# A nanobody against a mycobacterial AraC/XylS-type protein

The target, an HTH AraC/XylS-type domain-containing protein from an unclassified Mycobacterium: MAAALAYTKEHLDSVTSEEVSRAVAVSERTLRRLFAETIGISWRTYLLHARMLRAMALLAGPEQSVQATATAVGFENLSSFTRCFSQFCGQTPSAYRARAREEL

The starting nanobody: QVQLQESGGGSVQAGGSLKLSCAASGRTFNIAAMGWFRQAPGQDREFVATISIVGTTDYADSVKGRFTISRDNAKNTGYLQMNSLKPEDTAVYYCAAALFVYSRDRSNYQYWGQGTQVTVSS

Backbone model:
């Protein structure tokens, strides 16, 4: 399980459950079962959660645009990223970035 | 799995104050929202307050100005400060956690505590 979480976090921008399964030498069915039993959420939910946390870190850093952040965490379009981020944080990516930059 | 444990409930007179706590444990991830819901006898569970991972808050109109929600992400603990309590605030208060969505909608909360009783006497 720890290896599956680590692999997922290292490859956030493009990773699939098939890639994780191969990397940790289990079937996709076994991976789904382990996530349900051990973590209590699906791998896809875990991936989205990890992407949002990475996006928060990138937006708080210097010189990172909202669109570049969306791409870096594996979103193909800005509107989908903005919706997911806003649902996760309760603020738009732009509002969050502006708030984080006030401490410069 | 995330386990939630409420504390701080009890009985107070109208105008009094209580502070509820909710400790999250188990395989915790950073939680998108920690919320409080309440259920009076014979009624549906209703939204009270929620706070996002970045501190954005939302309150039901009936408690706004009297209740303050907060969270300590390092301790995975949420708090509800309840001031100027009224008999209509009498209910079982439930802590809830939403892993992914900051929302006032209870269907977005995956994990729930067992509830703590708050009783406000006139």
């Amino acid at each position: 399980m720890a290896a599956a979480l680590a692999y997922t976090k290292e490859h956030l921008d493009s990773v699939t459950s098939e890639e994780v399964s191969r990397a940790v030498a289990v079937s996709e069915r076994t991976l789904r079962r382990l996530f349900a039993e051990t973590i209590g959420i699906s791998w896809r939910t875990y991936l989205l959660h990890a992407r949002m946390l990475r996006a928060m870190a990138l937006l708080a850093g210097p010189e990172q645009s909202v669109q570049a952040t969306a791409t870096a965490v594996g979103f193909e379009n800005l509107s989908s990223f903005t919706r997911c981020f806003s649902q996760f944080c309760g603020q738009t990516p732009s509002a969050y970035r502006a708030r984080a930059r006030e401490e410069l | 799995q995330v386990q939630l444990q409420e504390s701080g409930g009890g009985s107070v007179q109208a105008g009094g104050s209580l502070k509820l706590s909710c400790a999250a444990s188990g395989r915790t991830f950073n939680i998108a929202a920690m919320g409080w819901f309440r259920q009076a006898p014979g009624q549906d569970r209703e939204f009270v307050a929620t706070i996002s991972i970045v501190g954005t808050t939302d309150y039901a109109d009936s408690v706004k100005g009297r209740f303050t929600i907060s969270r300590d992400n390092a301790k995975n603990t949420g708090y509800l400060q309840m001031n100027s309590l009224k008999p209509e605030d009498t209910a079982v208060y439930y802590c809830a956690a939403a892993l992914f969505v900051y929302s006032r909608d209870r269907s977005n909360y995956q994990y729930w505590g067992q509830g703590t009783q708050v009783t406000v006497s006139s």

The site is mostly helical. One side runs from target I39 through H49 to M56, and the other takes in target Q87, F88 and C89, the loop residues G90 and Q91, and then Y96 and R99. At the start, the binder's CDR1 lies against the first side, CDR2 gathers around target C89, and CDR3 reaches both sides.

Numbering is sequential along each chain and follows no antibody scheme. All structures and shifts in binding here are computed, and none has been checked by experiment.

## CDR2 and the target's C89 region

Put simply, V54->A with T56->V is predicted to make this binder stick to the target more tightly. In CDR2, alanine 54 gives up the valine's contact with target Q91 but still rests against C89 and Y96, and its backbone keeps a hydrogen bond to target R99. Binder position 56 trades a hydrogen bond to target Q91 for packing against G90 and Q91. That loop may suit a nonpolar neighbour, though neither change is tested alone. The backbone of binder L99 also gains a hydrogen bond to target H49. Both changes are carried forward.

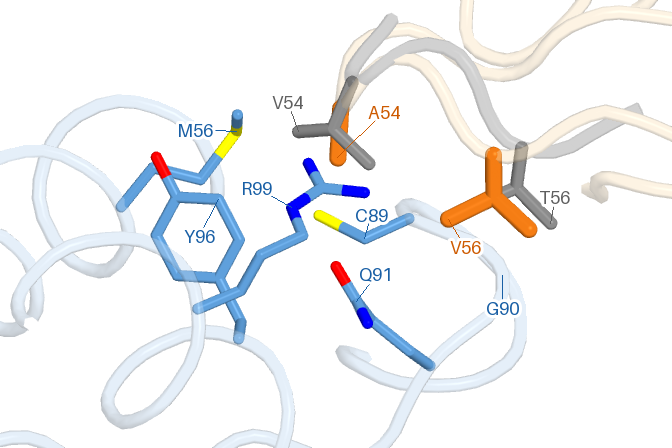
V54->A and T56->V, with old side chains in gray, new ones in orange, and target residues including C89, Q91 and Y96 in blue. These views use one predicted model apiece and draw its polar contacts as dashes; the text follows the consensus of the predictions, so the two can differ.

The combination of F29->V, I53->V and V56->Y is a predicted loss for binding. In CDR1, the smaller residue 29 keeps target H49 but no longer reaches I39 or I41. In CDR2, the tyrosine finds target C89, Q91 and R99, while binder residues 52, 53 and 54 all stop packing against C89. Trimming two hydrophobic side chains probably costs more than the tyrosine returns.

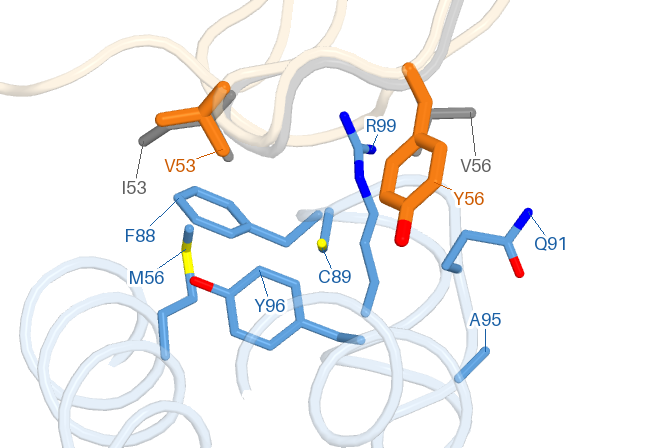
V56->Y and I53->V beside target M56, F88, C89, Q91 and R99.

## The loops around target H49 and F88

A note on L99->R: it weakens predicted affinity for the target. This CDR3 residue keeps its backbone hydrogen bond to target H49 and adds packing against I41 and H49, so the contacts don't explain the result. One possibility is the cost of partly burying a charge with no acidic partner.

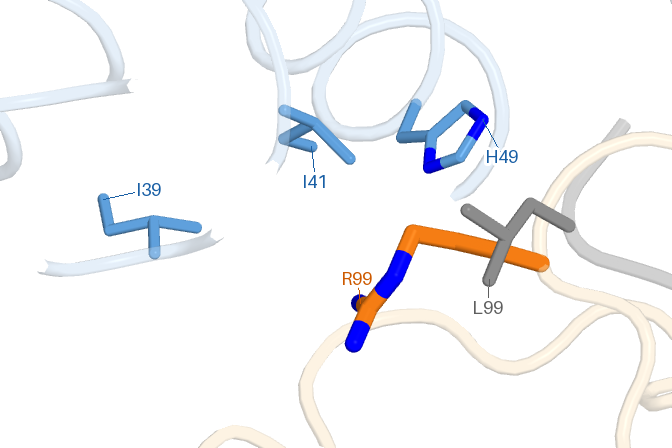
L99->R beside target I39, I41 and H49.

I'd call S52->Y, G55->D and F100->L together a heavy loser for predicted binding. In the best design so far, binder S52 sits against target C89 and hydrogen-bonds to its backbone, G55 grazes target R99, and F100 in CDR3 leans on target T45. The mutant cannot be placed reliably, so its contacts are unknown. I suspect tyrosine is too large for the serine's place, but any of the three could contribute.

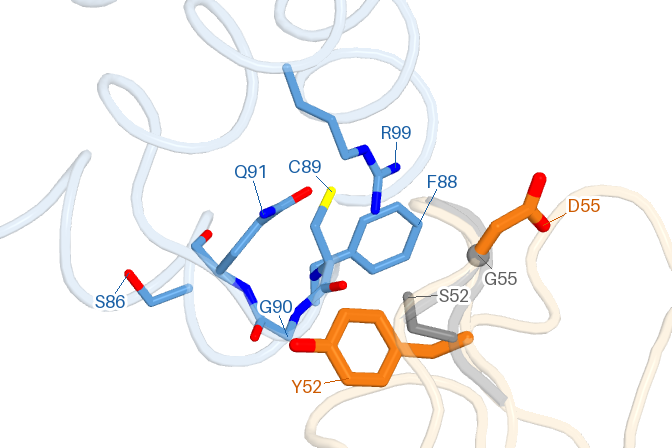
S52->Y and G55->D laid onto the earlier design's pose, near target C89, G90, Q91 and R99.

In silico, N30->R, A54->Y and V101->L together should lower affinity sharply. Beforehand, binder N30 in CDR1 lies against target L53, A54 fits against target C89 and Y96, and V101 in CDR3 only brushes target Q87. No trustworthy complex emerges afterwards. Crowding at position 54 is a plausible cause, though this mutant doesn't isolate it.

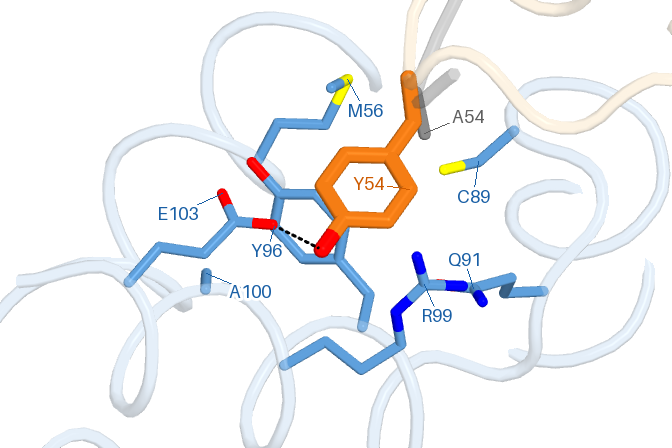
A54->Y among target M56, C89, Q91, Y96 and R99.

Provided L99->Y is present, the binder's hold on the target is expected to tighten. Leucine offers only its backbone hydrogen bond to target H49, whereas tyrosine lies against I41, T45 and H49 and hydrogen-bonds to the histidine. Next door, binder F100 gains contact with target L48, H49 and M52, although binder R27 leaves target I39. A broad, uncharged ring seems well suited to this partly polar surface. The change is kept.

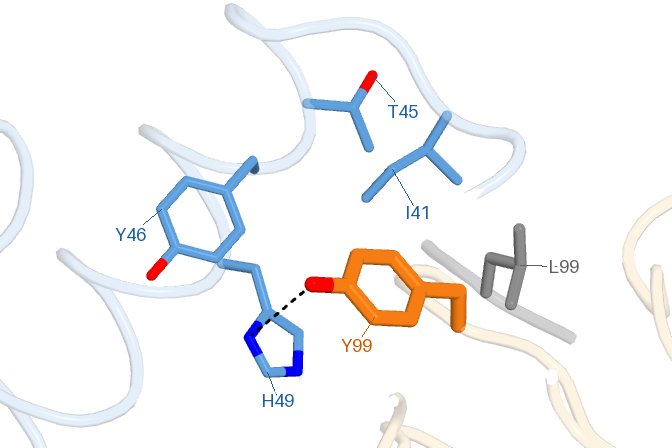
L99->Y beside target I41, T45, Y46 and H49.

In short, A54->G with F100->H makes the modelled binder stick less tightly. Glycine keeps the backbone hydrogen bond to target R99 but has no methyl to set against C89 and Y96, and binder S52 and I53 lose their packing on C89 too. Binder F100 fills a largely hydrophobic pocket of target L48, H49, M52, C84 and F88, while histidine merely skims T45, Q87 and F88. Lost packing in either loop could account for the result.

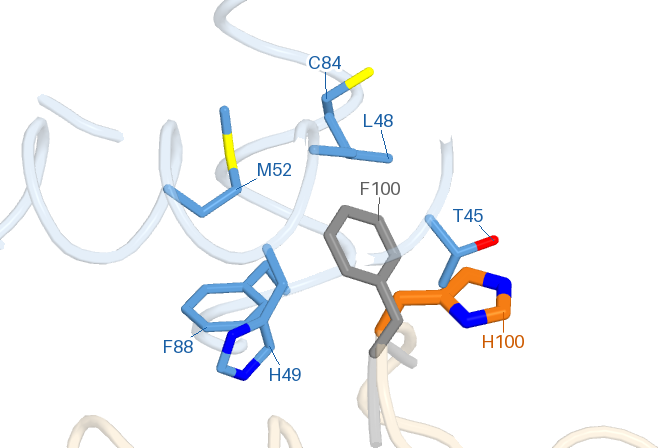
F100->H with target L48, H49, M52, C84 and F88.

The set I31->V, G55->S and F100->Q is a computed gain for binding. Glutamine stays against target L48, H49 and F88, gives up M52 and C84, and adds a hydrogen bond to the backbone of H49. Binder residue 31 in CDR1 and residue 55 in CDR2 remain at the fringe, near target H49 and R99 respectively. The new bond is a tempting explanation, but the three changes arrive together and none can claim the credit. All three join the best design so far.

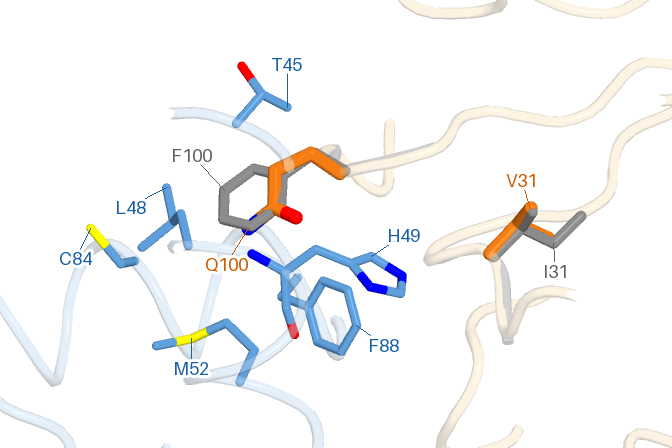
F100->Q and I31->V with target L48, H49, M52 and F88.

A note on Y99->R: it greatly weakens predicted affinity. The tyrosine it replaces covers target I41, T45 and H49, and with arginine there is no dependable binding arrangement to inspect. Arginine has now fared worse than both leucine and tyrosine here, which suggests that this patch disfavors a flexible, positively charged side chain.

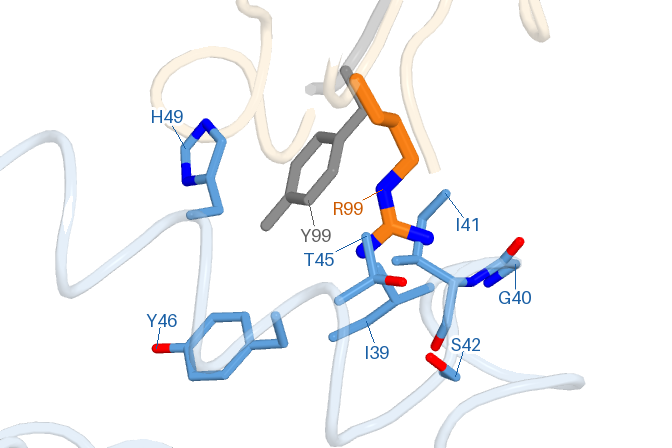
Y99->R laid onto the earlier design's pose, near target I41, T45, Y46 and H49.

I'd call A54->F a loser for predicted binding, by a wide margin. Alanine's methyl sits against target C89 and Y96, and with phenylalanine the binder finds no convincing placement. The likely reading is that there is too little room for a ring, which also fits the earlier mutant carrying tyrosine here.

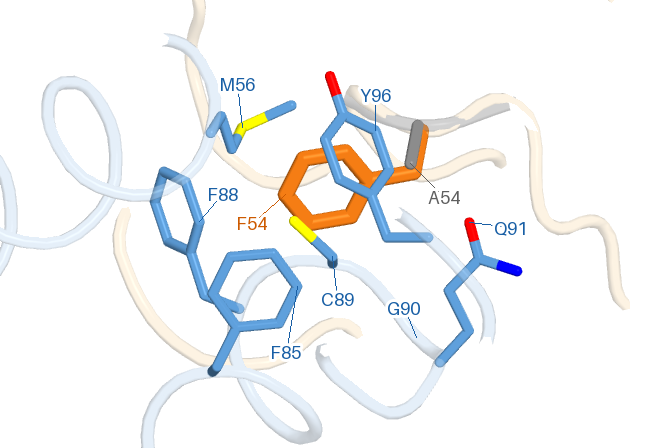
A54->F laid onto the earlier design's pose, among target M56, F88, C89 and Y96.

In silico, Y99->K with Q100->F should lower affinity steeply. Lysine touches target I41 and makes a backbone hydrogen bond to H49, but lacks the tyrosine's packing against T45 and H49. Phenylalanine keeps the glutamine's packing partners without its hydrogen bond. Binder R27 and F29 pick up contacts, apparently too little to compensate. Given how arginine behaves at 99, lysine is my main suspect.

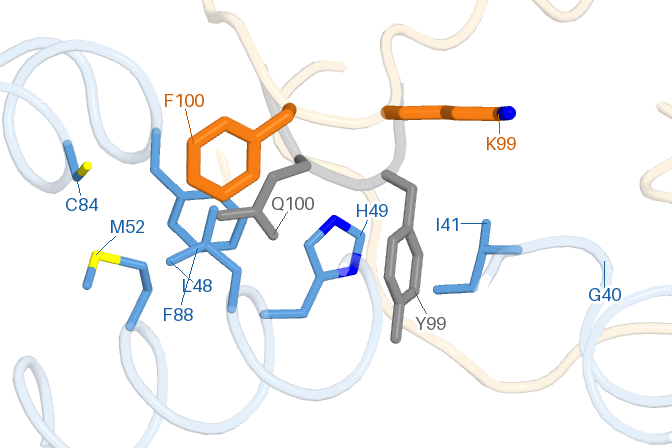
Q100->F and Y99->K with target I41, L48, H49 and F88.

## The target's L48 to M56 helix and neighbouring F88

With Q100->N and V101->I present, the binder's grip is expected to stay about the same. The shorter amide still meets target L48 and H49, loses F88, and hydrogen-bonds to the backbone of T45 instead of H49. Binder residue 101 hardly reaches target Q87 either way. The pocket seems to accept either arrangement, and the best design so far stands.

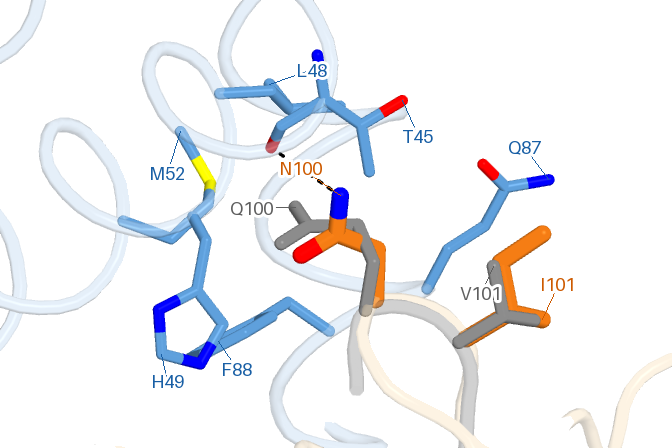
Q100->N and V101->I near target T45, L48, H49, Q87 and F88.

Put simply, Q100->F alone is predicted to leave the binder sticking much as before. The hydrogen bond to target H49 goes and packing against M52 and C84 returns, apparently an even trade, so glutamine stays. This points to lysine as the trouble in the Y99->K, Q100->F pair. It also suggests that the earlier gain owes something to I31->V or G55->S, though their marginal contacts don't show how.

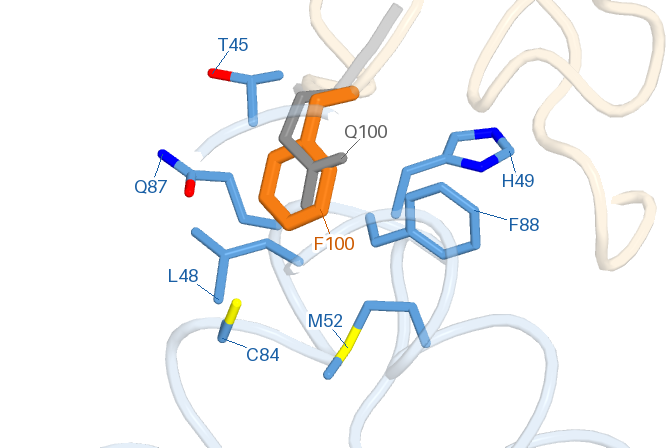
Q100->F among target L48, H49, M52, C84 and F88.

V31->A with I53->M is a large predicted loss for binding. Binder residue 31 remains only just in reach of target H49. Methionine keeps target M56 and C89 but exchanges F88 for L53, and across the interface binder Y99 loses its packing on target I41 and T45 and its hydrogen bond to H49. The longer, unbranched chain may alter how the whole binder sits, although the alanine could also affect the shape of CDR1.

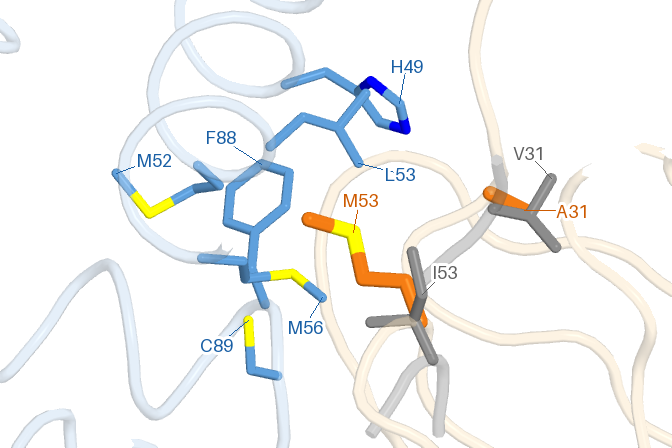
I53->M and V31->A near target H49, L53, M56, F88 and C89.

A note on Q100->M: it leaves computed affinity essentially as is. Methionine meets target L48, H49 and F88 just as glutamine does, without the hydrogen bond. Occupying the pocket therefore seems to matter more than making that bond. The best design so far keeps glutamine.

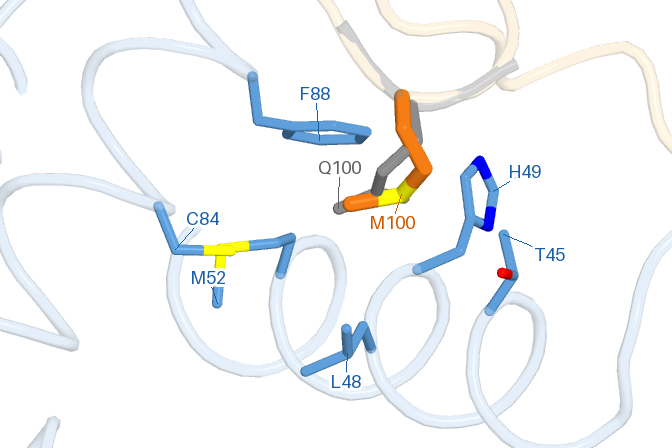
Q100->M among target L48, H49, M52 and F88.

I'd call A32->S with I53->L a severe loser for modelled binding. Serine 32 in CDR1 touches target F88 as alanine does, but leucine 53 leaves target F88 and C89, keeping M56 and adding L53. Binder Y99 loses its hydrogen bond to target H49, and binder Q100 shifts its packing from target H49 and F88 to T45. Isoleucine's particular shape may help seat the loops, though position 53 is not changed alone.

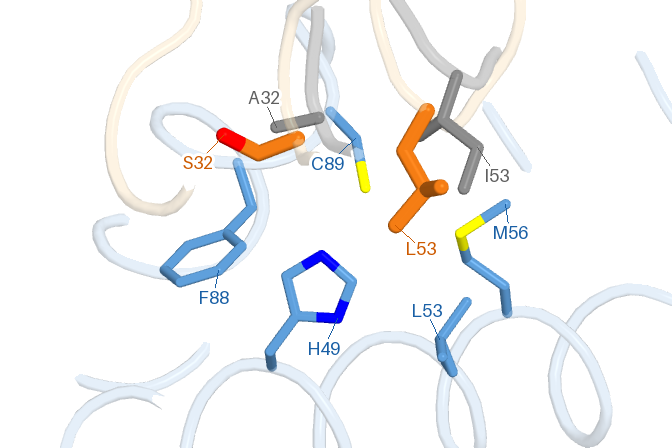
I53->L and A32->S beside target H49, L53, M56, F88 and C89.

In silico, S52->Y with Q100->L should lower affinity greatly. Binder S52 had been bonded to the backbone of target C89, and Q100 to that of target H49; the mutant gives no reliable complex to compare. Position 100 tolerates several side chains, so I lean towards blaming the tyrosine's bulk. However, both mutants with tyrosine at 52 also carry leucine at 100, so the two cannot be separated.

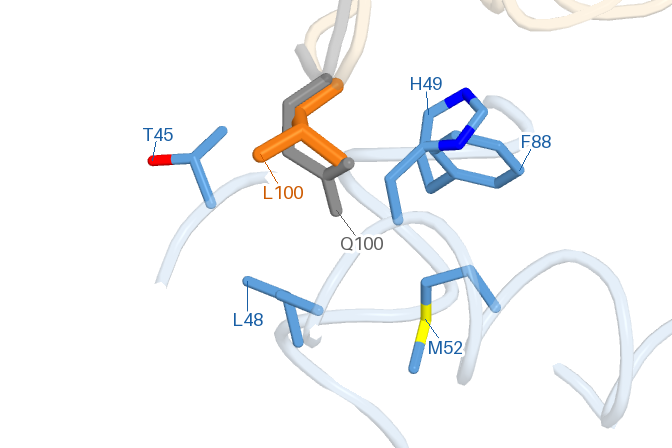
Q100->L laid onto the earlier design's pose, near target L48, H49, M52 and F88.

## The whole interface

The best design overall carries I31->V, A54 from V54->A, G55->S, T56->V, L99->Y and F100->Q. It is predicted to bind far better than the starting nanobody, and its interface is modelled with confidence.

Its sequence: QVQLQESGGGSVQAGGSLKLSCAASGRTFNVAAMGWFRQAPGQDREFVATISIASVTDYADSVKGRFTISRDNAKNTGYLQMNSLKPEDTAVYYCAAAYQVYSRDRSNYQYWGQGTQVTVSS

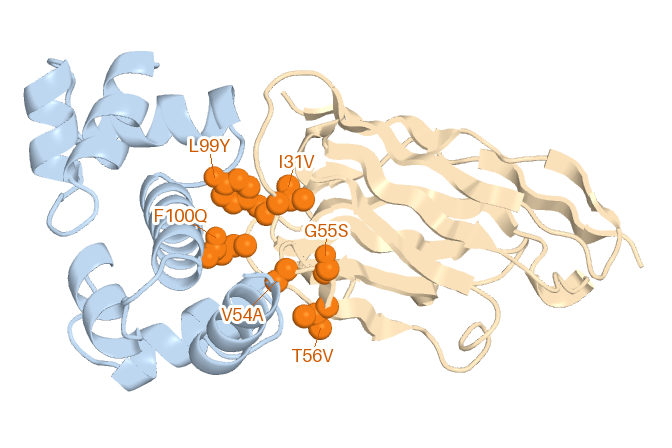
The final complex, with the target in pale blue, the binder in pale orange, and side chains that differ from the start as orange spheres.

The predictions favor a compact CDR2 against target C89. That means a small residue at binder position 54, with alanine the best supported, alongside S52 for its hydrogen bond, I53 against target M56, F88 and C89, and V56 on the target's G90 and Q91. The evidence for 52, 53 and 56 comes only from combined changes.

In CDR3, they favor tyrosine at 99, spread over target I41, T45 and H49. Position 100 needs a side chain that packs against target L48 and H49, and glutamine, phenylalanine, methionine and probably asparagine serve about equally. Around this core, binder N30 and A32 meet target H49 and F88 respectively, while binder Y102 and Y111 hydrogen-bond to the backbones of target Q87 and I39.

The clearest things to avoid, on these predictions, are a positive charge at binder position 99 and an aromatic ring at 54. With less certainty, they also argue against bulk at 52, replacing I53, glycine at 54, and histidine or leucine at 100.